Biochemist: A methionine, with its flexible, sulfur-bearing side chain, sits in a loop at this site on a regulatory protein from Frankiaceae. The design facing it is a 75-residue minibinder.

The target is: MRVIPVDVTAFTIMLAMGPAAPVMEQDNRGKESQKANADGELMFQVPIVFGSADGPASVVTVKVAGSAPTVQVGAPVVITGLVGRVWEMGSRHGVSFSAKSIKPASGAGSKG

The starting binder is: NPPRFNFDFTISLDEEGMRRVARNVARQVLKREAPEGELRVLSIRLEPLPDGRVRVRLIARHAGRVYEVNLYFKQ

Predicted structure:
């Protein structure tokens, strides 16, 4: 699997589009539990919109481990350590995203 | 006649969320247009569309110009 660092400074728009939610998985019996990474940290996911200019803007799910980010829906975020992980399964392929941290942007989350 | 920006999202938000996204998108986009300008939102209107989307039409003044920012959300 290829890991690709993402330069977040390339985007004009970077907003949380939903609350942080646990990443859930099922065991052999179909029982749900929160997924953990290899270090045993609980995983969370946040829908983030990335946009650089007028036109379509991509909403993707970004995973983060440790604690649930305290983001306000619709407000700007600061993301550190953003990486895309390329996966392939037969003829199917895609990119999954994870970050070291997702936090509210300083002084930019205020509503007027 | 005012310059227009259009953003299409494939996500549902409540009204407060759509309004917050609209203000923050407008702020971020218009700051790139004129970094020294200050955003003044003149109106925000939410309009359900026949295709099942919601249009958020934001009209704003920034750096002496009036802009129209349209955002589309899933119902």
């Amino acid at each position: 699997m290829r890991v690709i660092p993402v330069d977040v400074t390339a985007f004009t728009i970077m907003l949380a589009m939903g609350p942080a939610a646990p990443v859930m998985e099922q065991d052999n019996r179909g029982k749900e539990s929160q997924k953990a990474n290899a270090d045993g940290e609980l995983m969370f996911q946040v829908p983030i919109v990335f946009g650089s200019a007028d036109g379509p803007a991509s909403v993707v799910t970004v995973k983060v481990a440790g604690s649930a980010p305290t983001v306000q829906v619709g407000a700007p975020v600061v993301i550190t350590g953003l990486v895309g992980r390329v996966w392939e399964m037969g003829s199917r392929h895609g990119v999954s995203f994870s970050a070291k941290s997702i936090k509210p942007a300083s002084g930019a989350g205020s509503k007027g | 006649n005012p310059p227009r920006f259009n953003f299409d999202f494939t996500i549902s938000l409540d009204e407060e969320g759509m309004r917050r996204v609209a203000r923050n998108v407008a702020r971020q986009v218009l700051k790139r247009e004129a970094p020294e300008g200050e955003l003044r939102v003149l109106s925000i209107r939410l309009e359900p569309l026949p295709d099942g989307r919601v249009r958020v039409r934001l009209i704003a003044r920034h750096a002496g110009r009036v802009y129209e920012v349209n955002l589309y959300f899933k119902q």

How do they meet?

Structural biologist: All structures and outcomes here come from comparing computed predictions, not from measurement. That methionine, target Met17, joins Ile13, Leu15, Val49 and Val59 in a hydrophobic surface, covered by the binder's first strand, first helix and connecting loop. Each mutant is built on and compared with the reference, the best design so far.

Biochemist: Is Phe9His, in the binder's first strand, predicted to strengthen binding?

Structural biologist: No, predicted binding gets weaker. Phe9 rests against target Met17, Val49 and Val59, whereas histidine keeps only Val49. A smaller, more polar ring probably covers this patch poorly, and new contacts elsewhere with target Ala53 do not compensate.

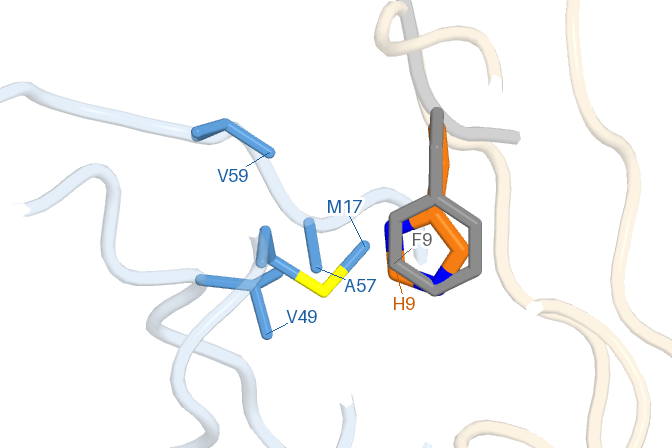
Phe9His near target Met17, Val49 and Val59, with the old side chain gray, the new one orange and target residues blue. In every panel, a dashed line is a polar contact in that particular model; the text follows the consensus of the predictions, so the two can differ.

Biochemist: Would Val21Asn, in the first helix, be expected to bind better or worse?

Structural biologist: Far worse than the reference, by prediction. Val21 lies against target Met17 and Gly74, and the mutant cannot be placed reliably on the target. Burying an amide without hydrogen-bond partners is a plausible cause.

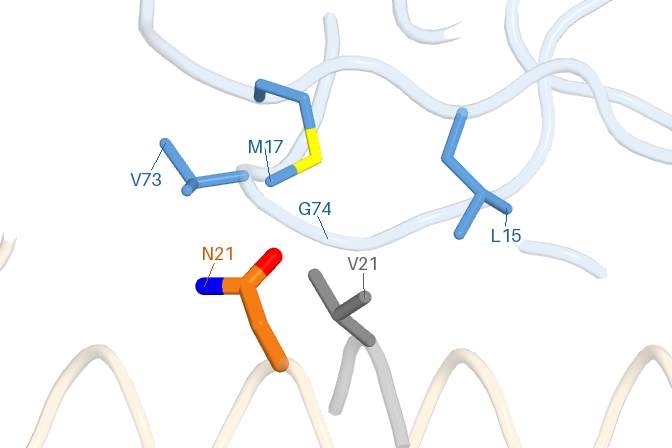
Val21Asn beside target Leu15, Met17 and Gly74.

Biochemist: Would Phe7Thr, in the first strand, tighten or loosen the modelled grip?

Structural biologist: Neither, likely, so Phe7 stays. Threonine keeps the contact with target Ile13 but loses Asp54. Binder Asp8 gains backbone hydrogen bonds to target Gly55 and Ala57, which may offset the loss of the ring.

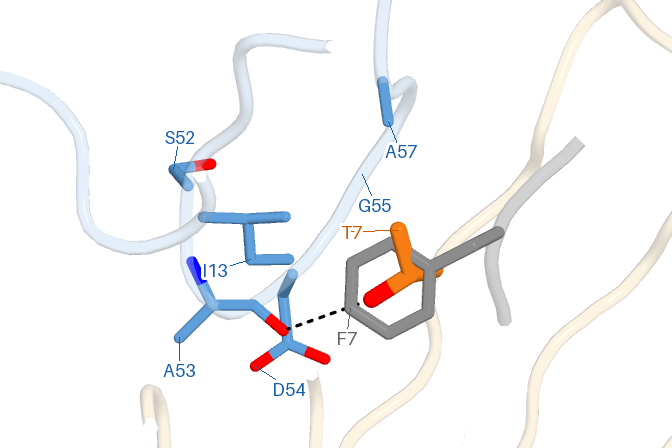
Phe7Thr with target Ile13, Asp54, Gly55 and Ala57.

Biochemist: Would Leu13Lys together with Phe73Tyr change predicted binding?

Structural biologist: Yes, it is predicted to be much weaker. Binder Leu13, in the connecting loop, leans on target Met17, which binder Phe73 only grazes from the fourth strand. The mutant has no dependable bound arrangement. A charge beside the methionine may be responsible, but neither mutation is tested alone.

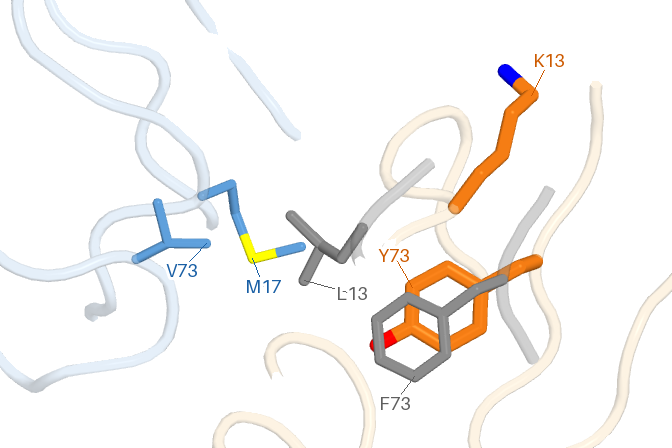
Leu13Lys and Phe73Tyr near target Met17 and Val73.

Biochemist: Can Val25Ala, in the first helix, out-bind the reference in the predictions?

Structural biologist: Yes, it is predicted to, and it becomes the reference. Valine presses on target Ile13, while alanine just brushes Ile13 and Leu15. Binder Gln28 now settles against both, and binder Val29 shifts from target Ile13 to Thr12. Removing bulk seems to let neighboring helix residues sit better.

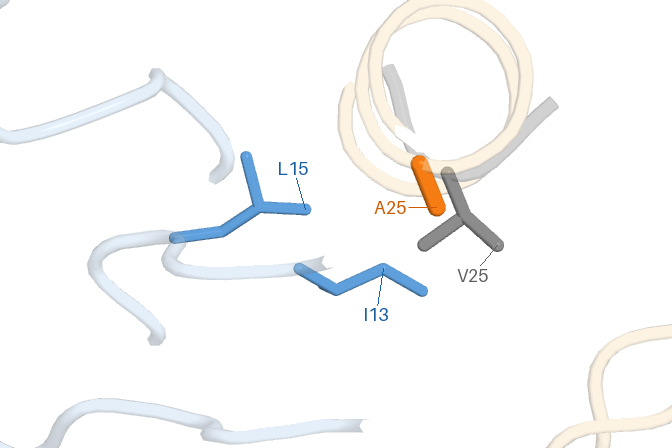
Val25Ala facing target Ile13 and Leu15.

Biochemist: Is Gln28Phe, a turn along that helix, computed to be worse at binding?

Structural biologist: Yes, it comes out worse. Glutamine touches target Ile13 and Leu15 and hydrogen-bonds to the backbone of Met14. Phenylalanine reaches target Thr12, Ile13 and Pro76 but cannot make that bond, which probably matters more than the added hydrophobic surface.

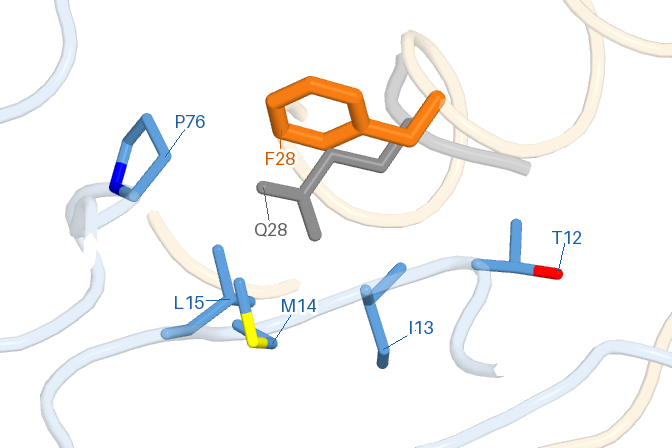
Gln28Phe among target Thr12, Ile13, Met14 and Pro76.

Biochemist: Does Ile11Glu combined with Gly17Leu strengthen predicted binding?

Structural biologist: Yes, predicted binding strengthens, and both are carried forward. In the binder's loop, Glu11 keeps isoleucine's contact with target Val59 but loses Met17. In the helix, Leu17 reaches target Val73, where glycine has no consistent contact. That new hydrophobic contact is an appealing explanation, but the credit belongs to the pair.

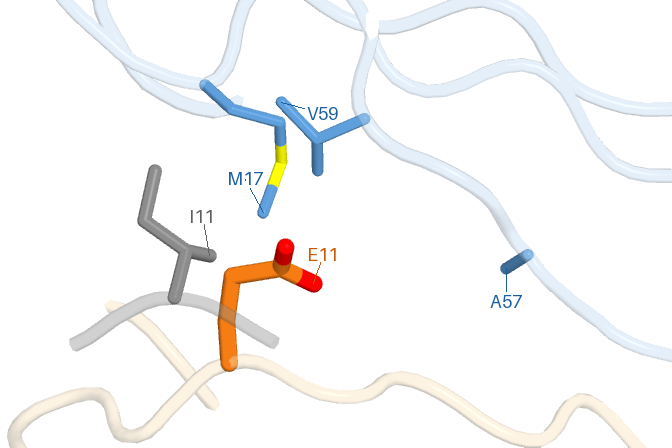
Ile11Glu near target Met17, Ala57 and Val59.

Biochemist: Would Gln28Val be expected to bind better or worse than this new reference?

Structural biologist: Worse, by prediction. Valine touches target Ile13 and Pro76, but the hydrogen bond to the Met14 backbone disappears again. Both a large and a small hydrophobic replacement fall short, suggesting that the amide is what counts.

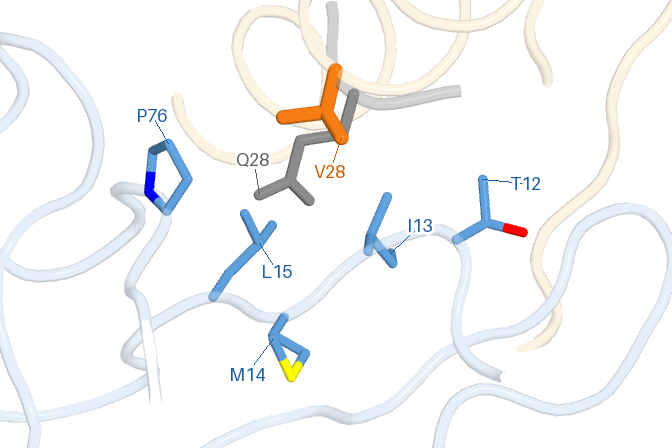
Gln28Val beside target Ile13, Met14 and Pro76.

Biochemist: Would Glu36Asp tighten or loosen the computed grip?

Structural biologist: Probably neither, and the reference stands. This binder loop position has no lasting contact with the target either way, and the mutation shortens the side chain while preserving its charge.

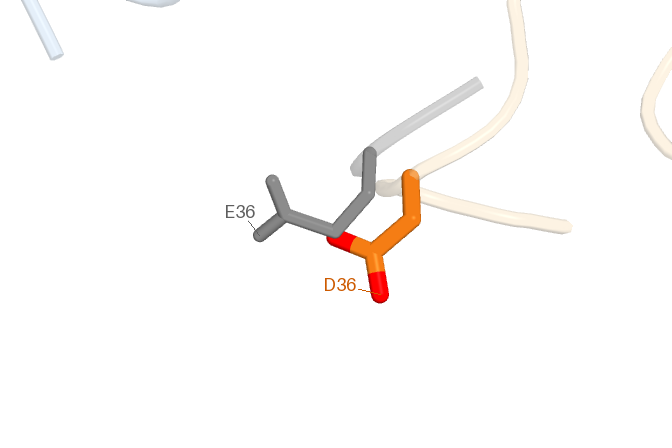
Glu36Asp, with no target residue close enough to be drawn.

Biochemist: Would Arg20Met, in the first helix, make any difference to modelled binding?

Structural biologist: Yes, modelled binding is far weaker. Arginine lies against target Gly74 and hydrogen-bonds to the backbone of Val73. Methionine retains the Gly74 contact, but its side chain has no donor to offer a backbone carbonyl. Losing that polar anchor is the likely cost, though binder Asn6 also loses its backbone bond to target Gly55.

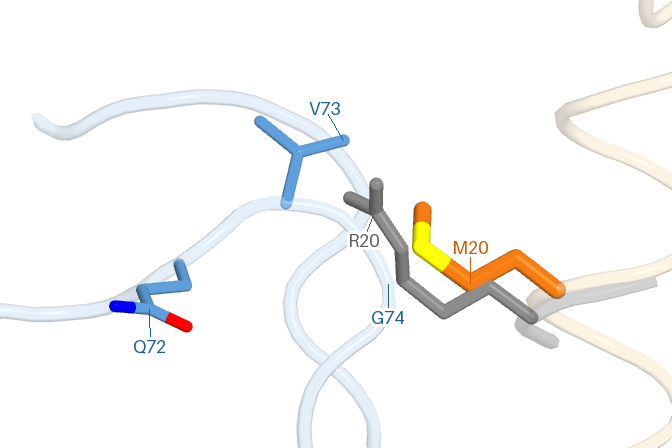
Arg20Met alongside target Gln72, Val73 and Gly74.

Biochemist: Can Phe7Val beat the reference in predicted binding?

Structural biologist: Yes, it can in the predictions, and it is kept. Valine holds on to target Ile13 and gives up Ala53. Meanwhile, binder Phe5 gains target Ala53 and Asp54, and binder Val29 regains target Ile13. A compact side chain may let its neighbors settle. Similarly shaped threonine only ties, so hydrophobicity may help too, although that comparison uses an earlier reference.

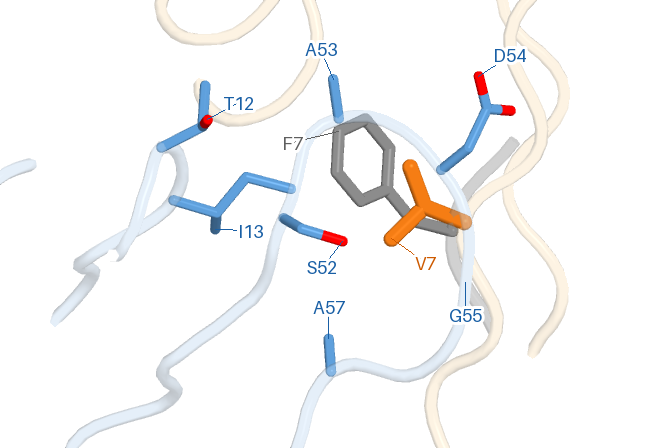
Phe7Val near target Ile13, Ala53 and Asp54.

Biochemist: Is Ala25Tyr predicted to be worse at binding than the reference?

Structural biologist: Yes, much worse in the prediction. Tyrosine keeps alanine's contact with target Ile13 and even adds hydrogen bonds to the backbones of Ser52 and Ala53. However, binder Val7 loses target Ile13, and binder Phe5 loses target Asp54. The ring probably crowds the strand, which fits alanine also beating valine here.

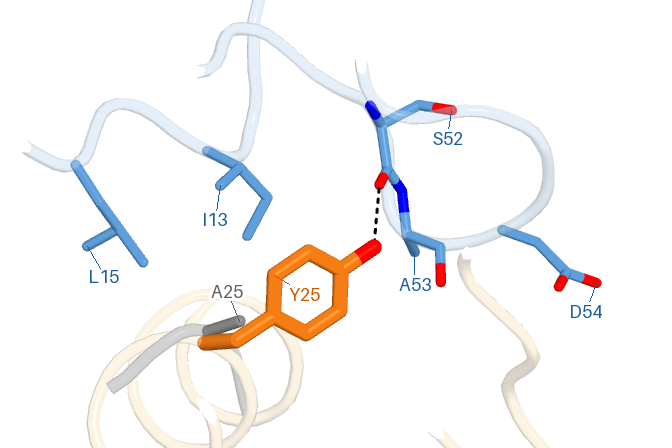
Ala25Tyr with target Ile13, Ser52, Ala53 and Asp54.

Biochemist: Does Asn6Thr, in the first strand, strengthen computed binding?

Structural biologist: No, computed binding stays about the same, so Asn6 remains. Either residue uses its backbone to hydrogen-bond with target Asp54 and Gly55, presumably leaving the side chain little to decide.

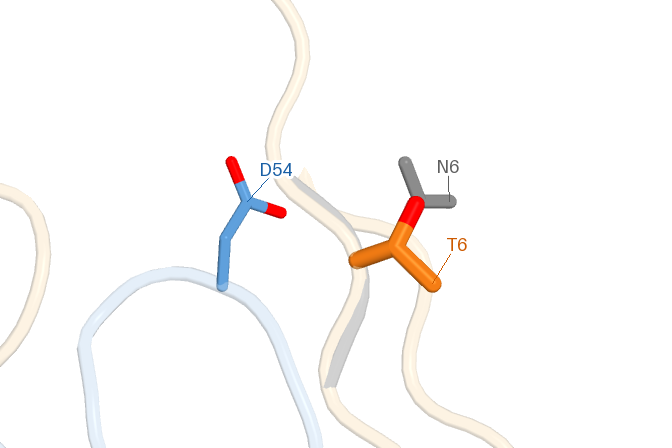
Asn6Thr next to target Asp54.

Biochemist: Would Asp8Ile, on the same strand, be expected to bind better or worse?

Structural biologist: Neither; the prediction is about level, and Asp8 stays. Both residues pair their backbone with that of target Gly55 and Ala57. Isoleucine also rests on Gly55, while binder Phe5 loses target Asp54. The preserved backbone pairing seems to be this position's main contribution.

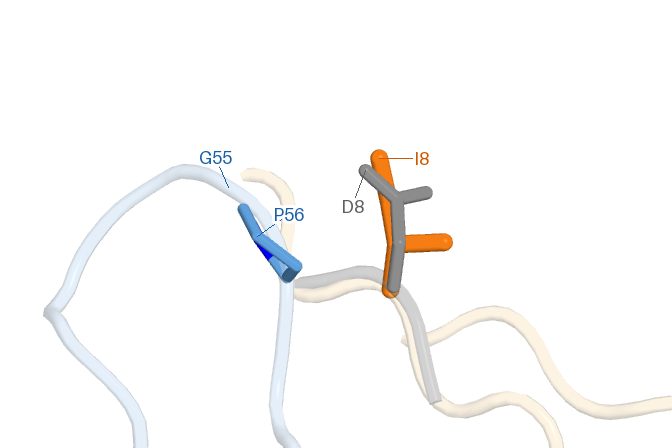
Asp8Ile beside target Gly55 and Pro56.

Biochemist: Would Thr10Arg, in the connecting loop, tighten or loosen the predicted hold?

Structural biologist: Neither, most likely, and it is not adopted. Threonine only skims target Ala57, and arginine finds no stable partner, so there appears to be little to lose or gain.

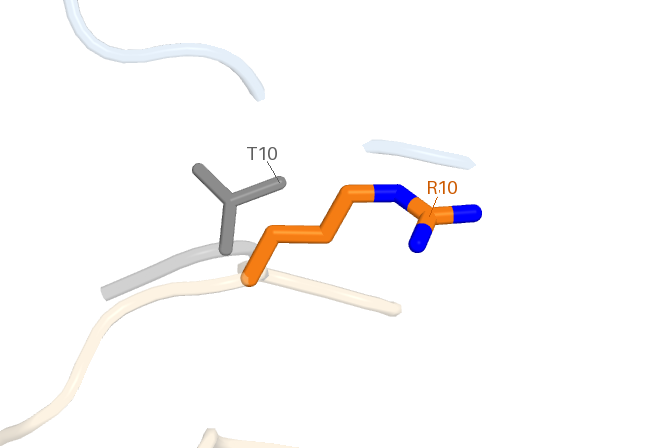
Thr10Arg, with no target residue near enough to be shown.

Biochemist: Would Phe9Tyr be expected to bind any differently from the reference?

Structural biologist: Yes, far more weakly, by prediction. In this reference, Phe9 sits on target Val49 and Ala57. Tyrosine keeps both and adds Met17 and Val59, so its contacts do not explain the drop. One possibility is the cost of burying a hydroxyl in a hydrophobic patch, consistent with polar histidine also faring worse.

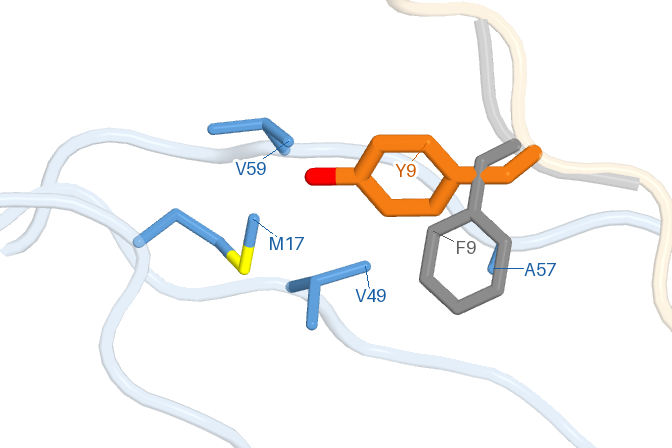
Phe9Tyr among target Met17, Val49, Ala57 and Val59.

Biochemist: Can Phe9Leu together with Leu17Phe out-bind the reference, as modelled?

Structural biologist: No, its modelled binding falls far short. Binder Leu9 keeps target Val49 but loses Ala57, while binder Phe17 extends from target Val73 to Met17 and Gly74. Leucine may underfill the space left by the ring, or the new ring in the helix may be too bulky. The pair cannot separate those effects.

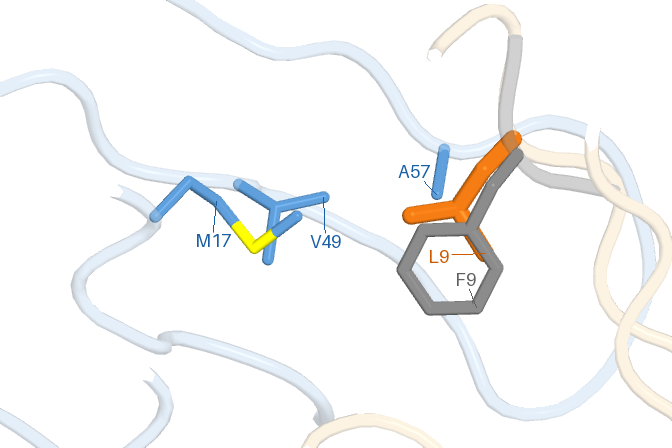
Phe9Leu near target Met17, Val49 and Ala57.

Biochemist: Which design comes out best overall?

Structural biologist: The one carrying Phe7Val, Ile11Glu, Gly17Leu and Val25Ala. It is predicted to bind far better than the starting design, with a confidently modelled interface.

Its sequence is: NPPRFNVDFTESLDEELMRRVARNAARQVLKREAPEGELRVLSIRLEPLPDGRVRVRLIARHAGRVYEVNLYFKQ

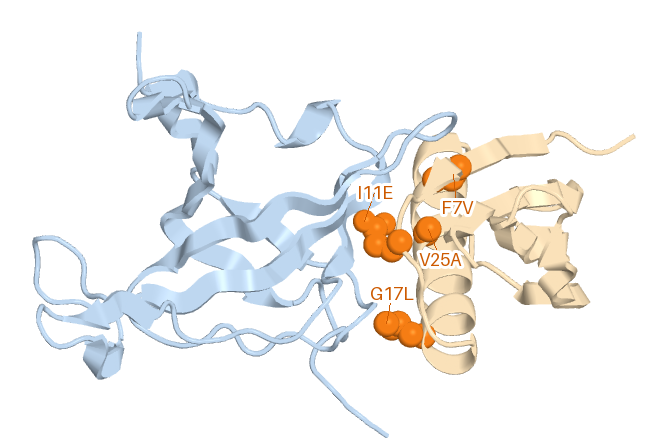
The whole final complex, with the target pale blue, the binder pale orange and side chains that differ from the start as orange spheres.

Biochemist: So what does this target want from a binder?

Structural biologist: The predictions favor a closely fitted hydrophobic center bordered by hydrogen bonds to the target's backbone. On the binder's strand, positions 6 and 8 pair through their backbone with the target loop around Gly55, and tolerate the replacements tried. Compact Val7 suits target Ile13, and Phe9 suits target Val49 and Ala57.

On the binder's helix, the predictions favor hydrophobic Val21 against target Met17 and small Ala25 against target Ile13. Binder Arg20 and Gln28 supply side-chain hydrogen bonds to the backbones of target Val73 and Met14. Binder Asn24 does likewise with target Gly74, though it is never varied. Binder Glu11 and Leu17 are favored as a pair, and keeping binder Leu13 against target Met17 seems prudent.

The predictions argue against polar groups at binder positions 9 and 21, bulk at 25, and hydrophobic replacements that remove the hydrogen bonds at 20 and 28. Extra contacts alone are a poor guide: tyrosine adds them at both 9 and 25, yet predicted binding falls sharply.